Student: A lone lysine stands on a loop beside the acidic and hydrophobic helix surfaces of this site, on a DUF1128 domain-containing protein from Bacillaceae. The binder is a nanobody.

The target sequence is: MNLTEATDTNLKYILKEIAAHLQVVNSSIMDPEDYDLDKYDDLKMLYDIVKDKGQLSVSETQAFVQELAEIRK

The starting nanobody is: EVQLVESGGGLVQPGGSLRLSCAASGRSFKDLAMAWYRQAPGKGRELVAGITVLSRTDYADSVKGRFTISRDNAKNTLYLQMNSLRPEDTAVYYCAAMFFASRPARLQNPSEFDYWGQGTLVTVSS

Here is the predicted structure of the unmutated complex.
Amino acid sequence: MNLTEATDTNLKYILKEIAAHLQVVNSSIMDPEDYDLDKYDDLKMLYDIVKDKGQLSVSETQAFVQELAEIRK
Amino acid sequence: EVQLVESGGGLVQPGGSLRLSCAASGRSFKDLAMAWYRQAPGKGRELVAGITVLSRTDYADSVKGRFTISRDNAKNTLYLQMNSLRPEDTAVYYCAAMFFASRPARLQNPSEFDYWGQGTLVTVSS
Repeated sequence: MNLTEATDTNLKYILKEIAAHLQVVNSSIMDPEDYDLDKYDDLKMLYDIVKDKGQLSVSETQAFVQELAEIRK
Repeated sequence: EVQLVESGGGLVQPGGSLRLSCAASGRSFKDLAMAWYRQAPGKGRELVAGITVLSRTDYADSVKGRFTISRDNAKNTLYLQMNSLRPEDTAVYYCAAMFFASRPARLQNPSEFDYWGQGTLVTVSS
């Protein structure tokens, strides 16, 4: 899996993986259409921060979702 | 679940240098956006310097070129190198943290920070 390029396919993938990790699958914050590809590198770095972590606490999850909302269109 | 302890404050003459440290406890240091705030007597808290989880930095205009924020993830420690100190830099300096902030603009609002240290006093006086 090559995630270095900012593509719609890669964006959909990282948001799907973030949603699964955070257990917030049906949230509108995870809709790929709400993000510009020019924010892909930021989103990829946030994905890298959480992808290998264990389960986040409630406060950590809320903080992560808040940061996604700040990046959103 | 995050505790912050500042050290390195003290009395220094104008033009001098001082290095502040903020030791963080807890397992998630690299997930923290962190900042140094300061509060002079009779004034509100103001951002001095901040660093996001993506290592983007922000500095108050009054300290640009004189202060440098840095972090060492292996030591779970945030630093502030303060050079060319002036009497107006006299304040209690606080370390602050919040999880996952990646954009420098979030560092400007102290109400966004969930964790604060007790502060360390810096006095710049002849």

Tutor: All structures and binding effects here are computed predictions, not measurements. Numbering runs sequentially along each chain, without an antibody scheme. Each design adds one binder mutation to the reference, the best design so far, and is compared with it.

Student: Would mutating the binder's Ser102 to Asp hurt how it sticks?

Tutor: Yes, it's predicted to hurt. This CDR3 serine hydrogen-bonds to target Glu67 through both backbone and side chain. Asp gives no reliable pose, plausibly because the two acids repel.

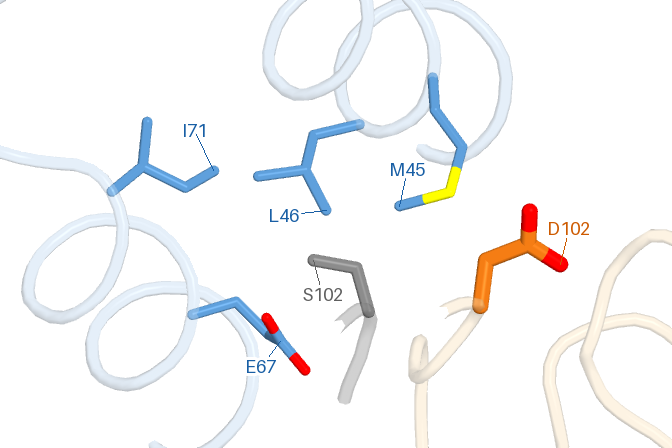
Ser102 to Asp, with the old side chain gray, the new one orange, and target Met45, Leu46, Glu67 and Ile71 blue. Each close-up shows one of several predicted models, with close polar atoms joined by dashes; the discussion ignores those that don't recur across predictions.

Student: Is binding impaired by Val53 to Ile, in CDR2?

Tutor: No, it's expected to be preserved. Either side chain rests against target Ile49, though binder Leu54 loses contact with target Asp42, and binder Phe100 with target Val50. The extra carbon brings no evident benefit, so Val stays.

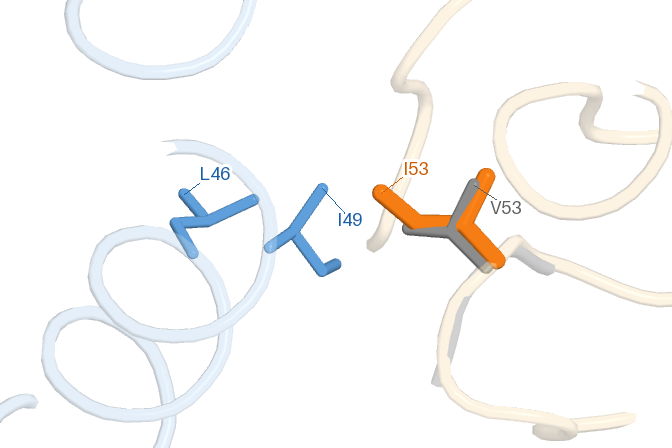
Val53 to Ile, beside target Leu46 and Ile49.

Student: Does Leu54 to Glu, next door, strengthen binding?

Tutor: No, predicted binding gets weaker. Leu lies against target Asp42 and Met45, while the Glu design can't be placed confidently. It probably sacrifices hydrophobic contact and brings a negative charge too near Asp42.

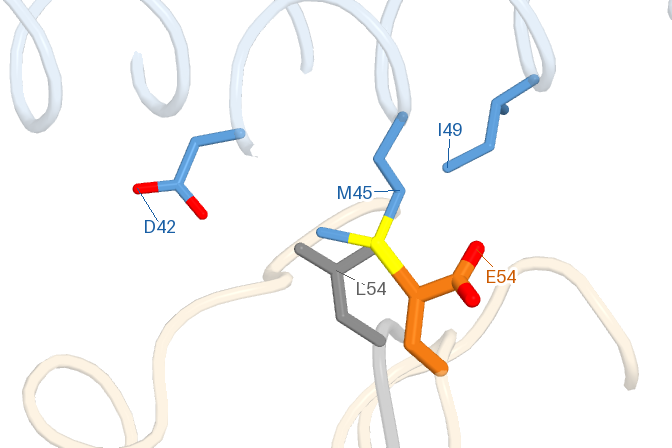
Leu54 to Glu, with target Asp42, Met45 and Ile49.

Student: Could Phe100 to His, in CDR3, boost binding?

Tutor: No, it's expected to reduce binding. Phe contacts target Ile49, Val50, Glu60, Ala63 and Phe64, a mostly hydrophobic patch. His leaves the pose uncertain, and its more polar ring may suit that surface poorly.

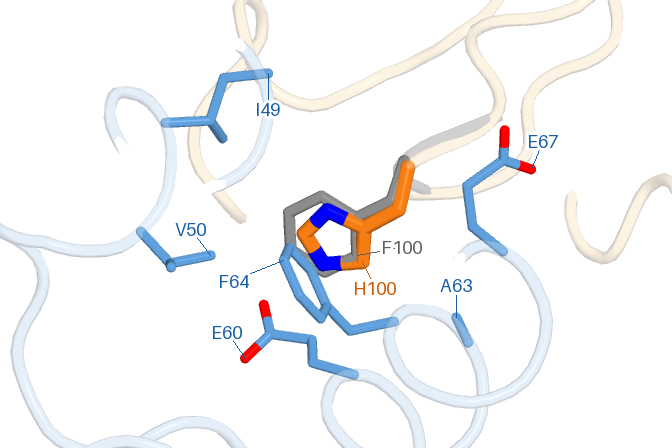
Phe100 to His, overlaid on the reference pose, with target Ile49, Val50, Ala63 and Phe64.

Student: Does Ser102 to Lys weaken the interaction?

Tutor: Yes, it weakens the modelled interaction. Lys might seem a natural partner for target Glu67, but no dependable pose replaces serine's hydrogen-bonded one. With both charges faring worse, small size and neutrality may be what matter.

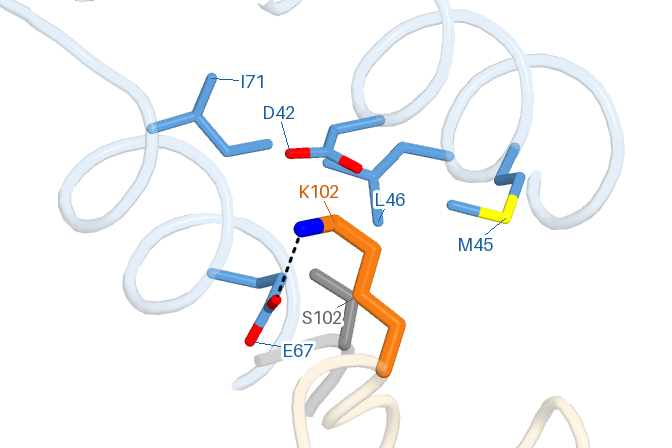
Ser102 to Lys, with target Asp42, Leu46 and Glu67.

Student: Would Phe100 to Ile hurt the binder's hold?

Tutor: No, the prediction shows no real effect. Ile may keep enough hydrophobic character for the patch around target Phe64, but its pose is too uncertain to assign contacts. Phe stays.

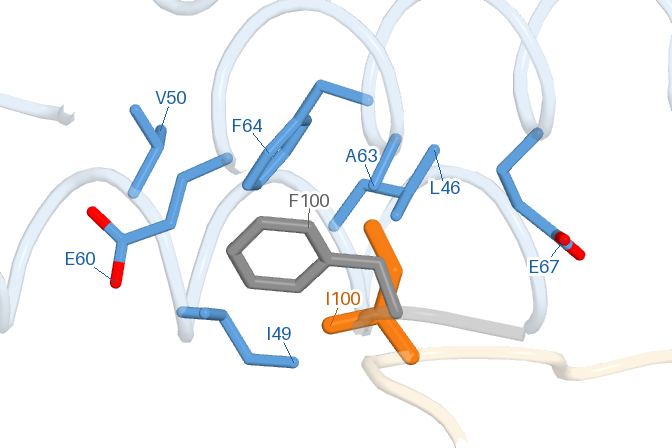
Phe100 to Ile, with target Ile49, Val50, Ala63 and Phe64.

Student: Is binding impaired by Glu112 to His, in CDR3?

Tutor: No, it's predicted to be preserved. Glu hydrogen-bonds to target Gln66, whereas His finds no lasting partner, and packing shifts around target Ile49, Val50 and Lys53. That bond seems dispensable, but the reference is unchanged.

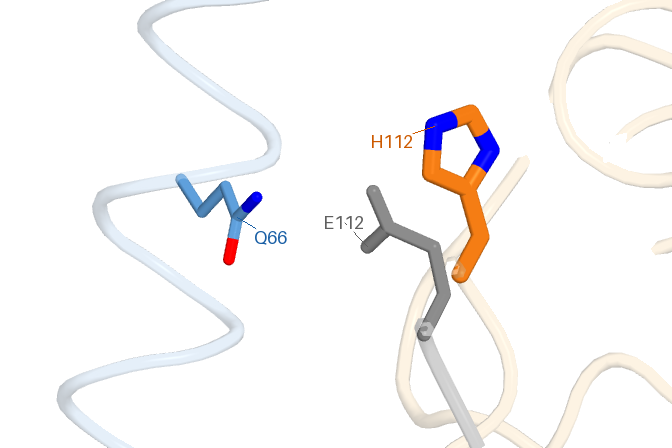
Glu112 to His, with target Gln66.

Student: Does Phe100 to Pro strengthen binding?

Tutor: No, computed binding gets weaker, and the pose becomes unreliable. Pro probably can't span the hydrophobic patch as Phe does, and its constrained backbone may distort CDR3.

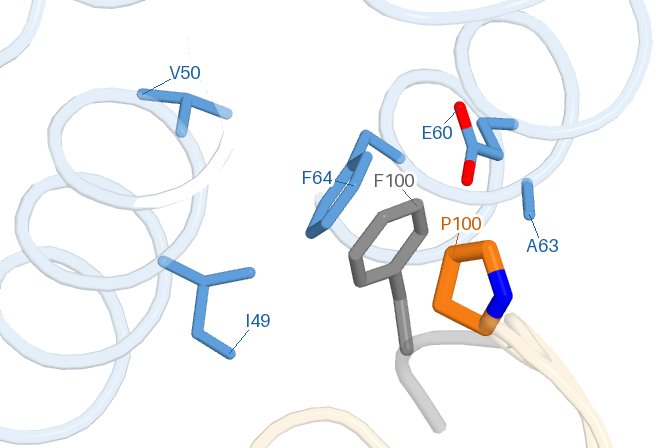
Phe100 to Pro, with target Ile49, Val50, Ala63 and Phe64.

Student: Could Lys30 to Asp, in CDR1, boost binding?

Tutor: Yes, a large boost is predicted, and this becomes the reference. Lys has no stable target contact, while Asp forms a salt bridge with target Lys53, the loop lysine. That pairing may contribute, but other contacts move too: binder Asp31 approaches the like-charged target Glu60, and CDR3 loses contacts, including those with target Ile49 and Gln66.

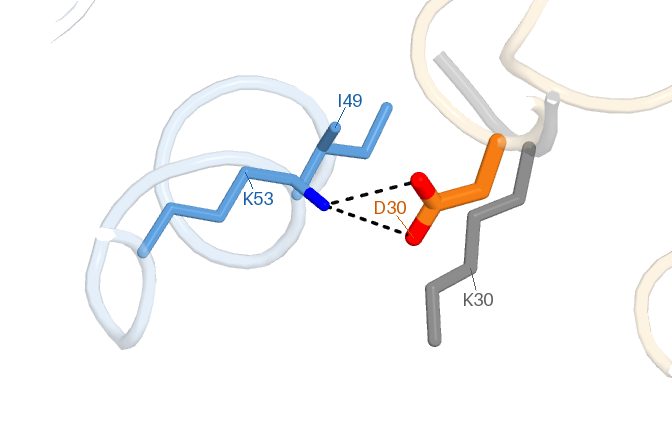
Lys30 to Asp, with target Ile49 and Lys53.

Student: Does Leu54 to Trp weaken the interaction?

Tutor: Yes, it weakens the predicted interaction sharply. Leu fits against target Asp42 and Met45, whereas Trp yields no trustworthy pose. Its double ring may be too bulky there.

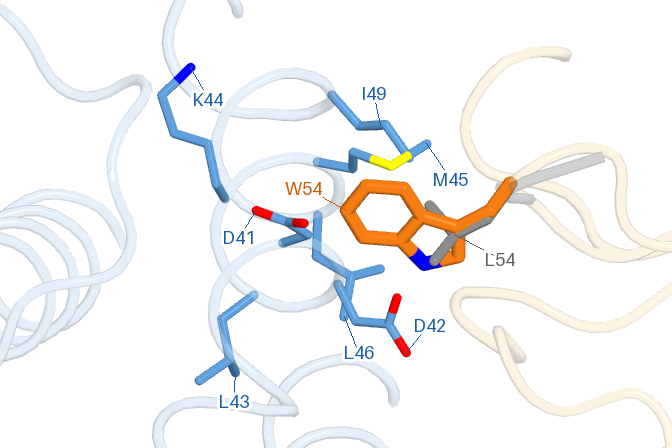
Leu54 to Trp, overlaid on the reference pose, with target Asp42, Met45, Leu46 and Ile49.

Student: Would Asp31 to Leu, in CDR1, hurt how the binder sticks?

Tutor: No, it's actually predicted to help, and joins the reference. Leu gives up Asp's salt bridge to target Lys53 but still leans on that residue, and the likely repulsion from target Glu60 disappears, which may explain the gain. Binder Ser28 now hydrogen-bonds to Glu60, binder Arg106 lies against target Glu70, and binder Glu112 hydrogen-bonds to target Gln66.

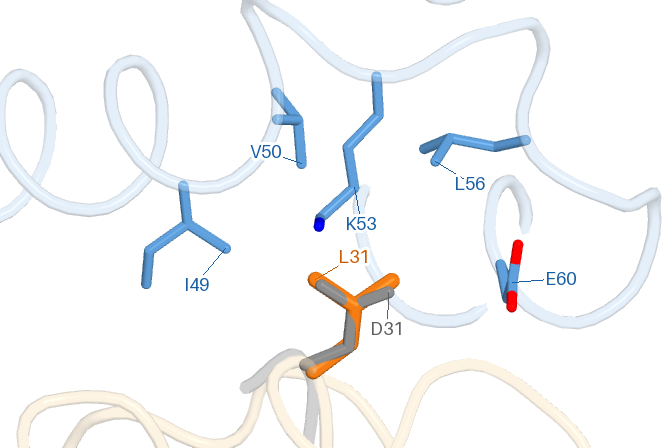
Asp31 to Leu, with target Ile49, Lys53, Leu56 and Glu60.

Student: Is binding impaired by the binder's Val53 to Ser?

Tutor: Yes, modelled binding is impaired. Val sits against target Ile49, which Ser only grazes, suggesting that a hydrophobic side chain matters here. Binder Leu31 and Phe100 pick up contact with Ile49, but binder Leu54 loses target Asp42, and binder Glu112 loses its hydrogen bond.

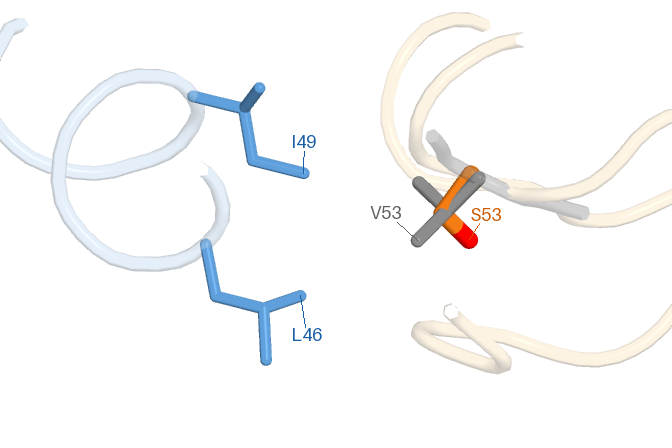
Val53 to Ser, with target Leu46 and Ile49.

Student: Does Phe100 to Lys strengthen binding?

Tutor: No, predicted binding gets much weaker. In this reference Phe covers target Val50, Leu56, Glu60, Ala63 and Phe64. The Lys design has no settled pose, plausibly because burying a charge on that largely nonpolar surface is costly.

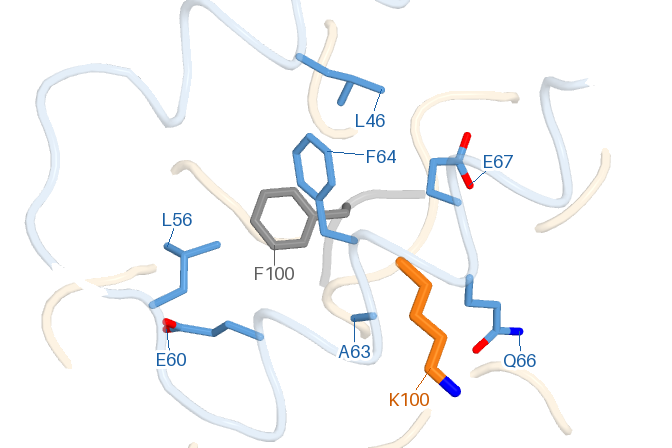
Phe100 to Lys, overlaid on the reference pose, with target Leu56, Glu60, Ala63 and Phe64.

Student: Could Arg103 to Ser, in CDR3, boost binding?

Tutor: Yes, it's expected to boost binding, and it becomes the reference. Arg lies along target Glu70, forming a salt bridge and a hydrogen bond to its backbone, while Ser merely brushes target Glu67. The contacts don't explain this gain.

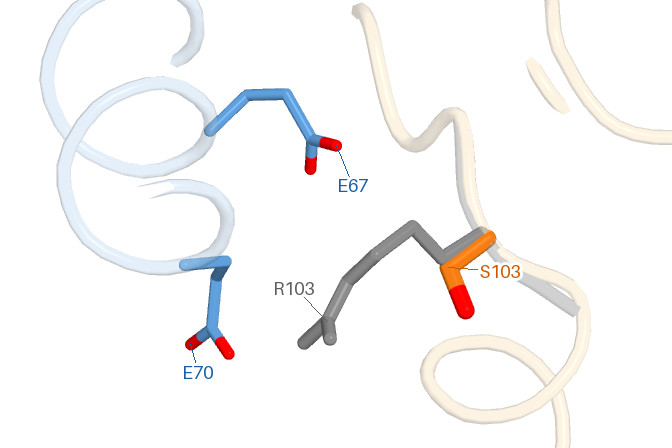
Arg103 to Ser, with target Glu67 and Glu70.

Student: Does Asp30 to Arg weaken the interaction?

Tutor: No, the computed interaction is essentially unaffected, and Asp stays. Arg loses the salt bridge to target Lys53 and only skims target Ile49. Since reversing the charge is tolerated, that bridge alone probably doesn't account for the earlier gain from replacing Lys.

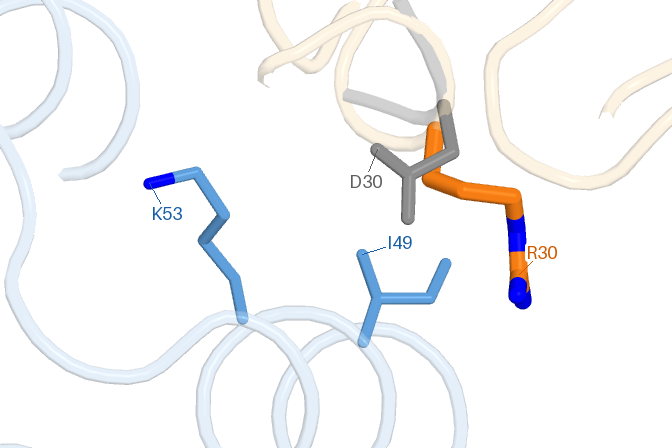
Asp30 to Arg, with target Ile49 and Lys53.

Student: Would Ala101 to Thr, in CDR3, hurt the binder's hold?

Tutor: Yes, it's predicted to hurt. Both residues scarcely reach target Glu67, but with Thr, binder Phe100 loses contact with target Leu56. The branched side chain may nudge the loop, outweighing any relief as binder Glu112 leaves the like-charged target Glu70.

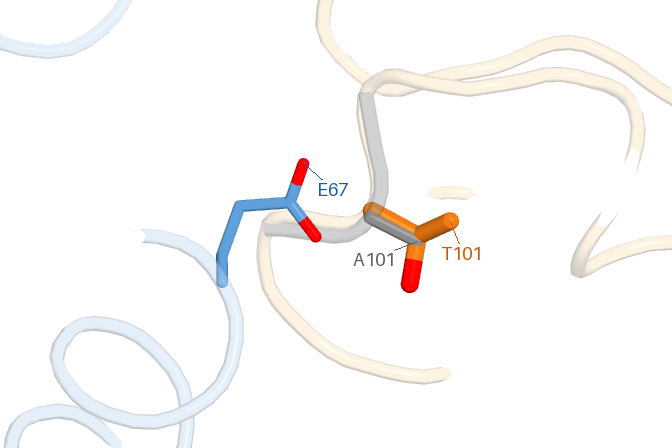
Ala101 to Thr, with target Glu67.

Student: Which design ranks best overall?

Tutor: The one carrying Lys30 to Asp, Asp31 to Leu and Arg103 to Ser. Its predicted binding is far better than the start's, with a moderately confident interface.

Its sequence is: EVQLVESGGGLVQPGGSLRLSCAASGRSFDLLAMAWYRQAPGKGRELVAGITVLSRTDYADSVKGRFTISRDNAKNTLYLQMNSLRPEDTAVYYCAAMFFASSPARLQNPSEFDYWGQGTLVTVSS

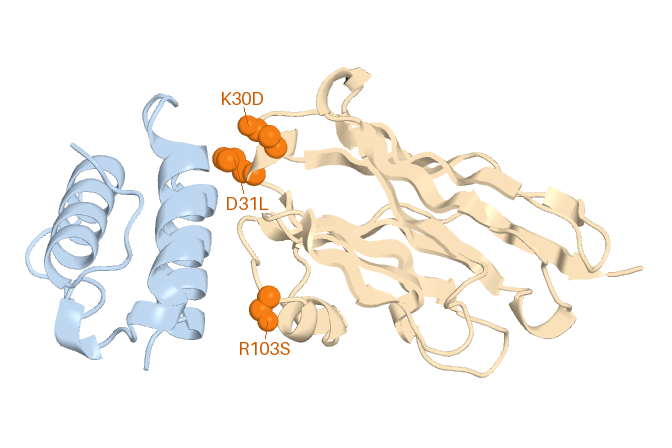
The final complex, with the target pale blue, the binder pale orange and side chains that differ from the start as orange spheres.

Student: What does this target want from a binder?

Tutor: The predictions favor a hydrophobic center with polar contacts around it. Binder position 100 suits Phe against the patch around target Phe64; Ile ranks similarly, with an uncertain pose, while His, Pro and especially Lys fare worse. Position 53 suits Val or Ile against target Ile49, and 54 suits Leu rather than an acid or bulky Trp. Small residues are favored along CDR3: Ala101, an uncharged Ser102 hydrogen-bonding to target Glu67, and Ser103.

In CDR1, the predictions favor Leu over Asp at 31, near target Lys53 and Glu60, and Asp over Lys at 30, though Arg serves about as well as Asp. Avoid assuming every salt bridge is worth keeping: predicted binding improves at both 31 and 103 despite losing one.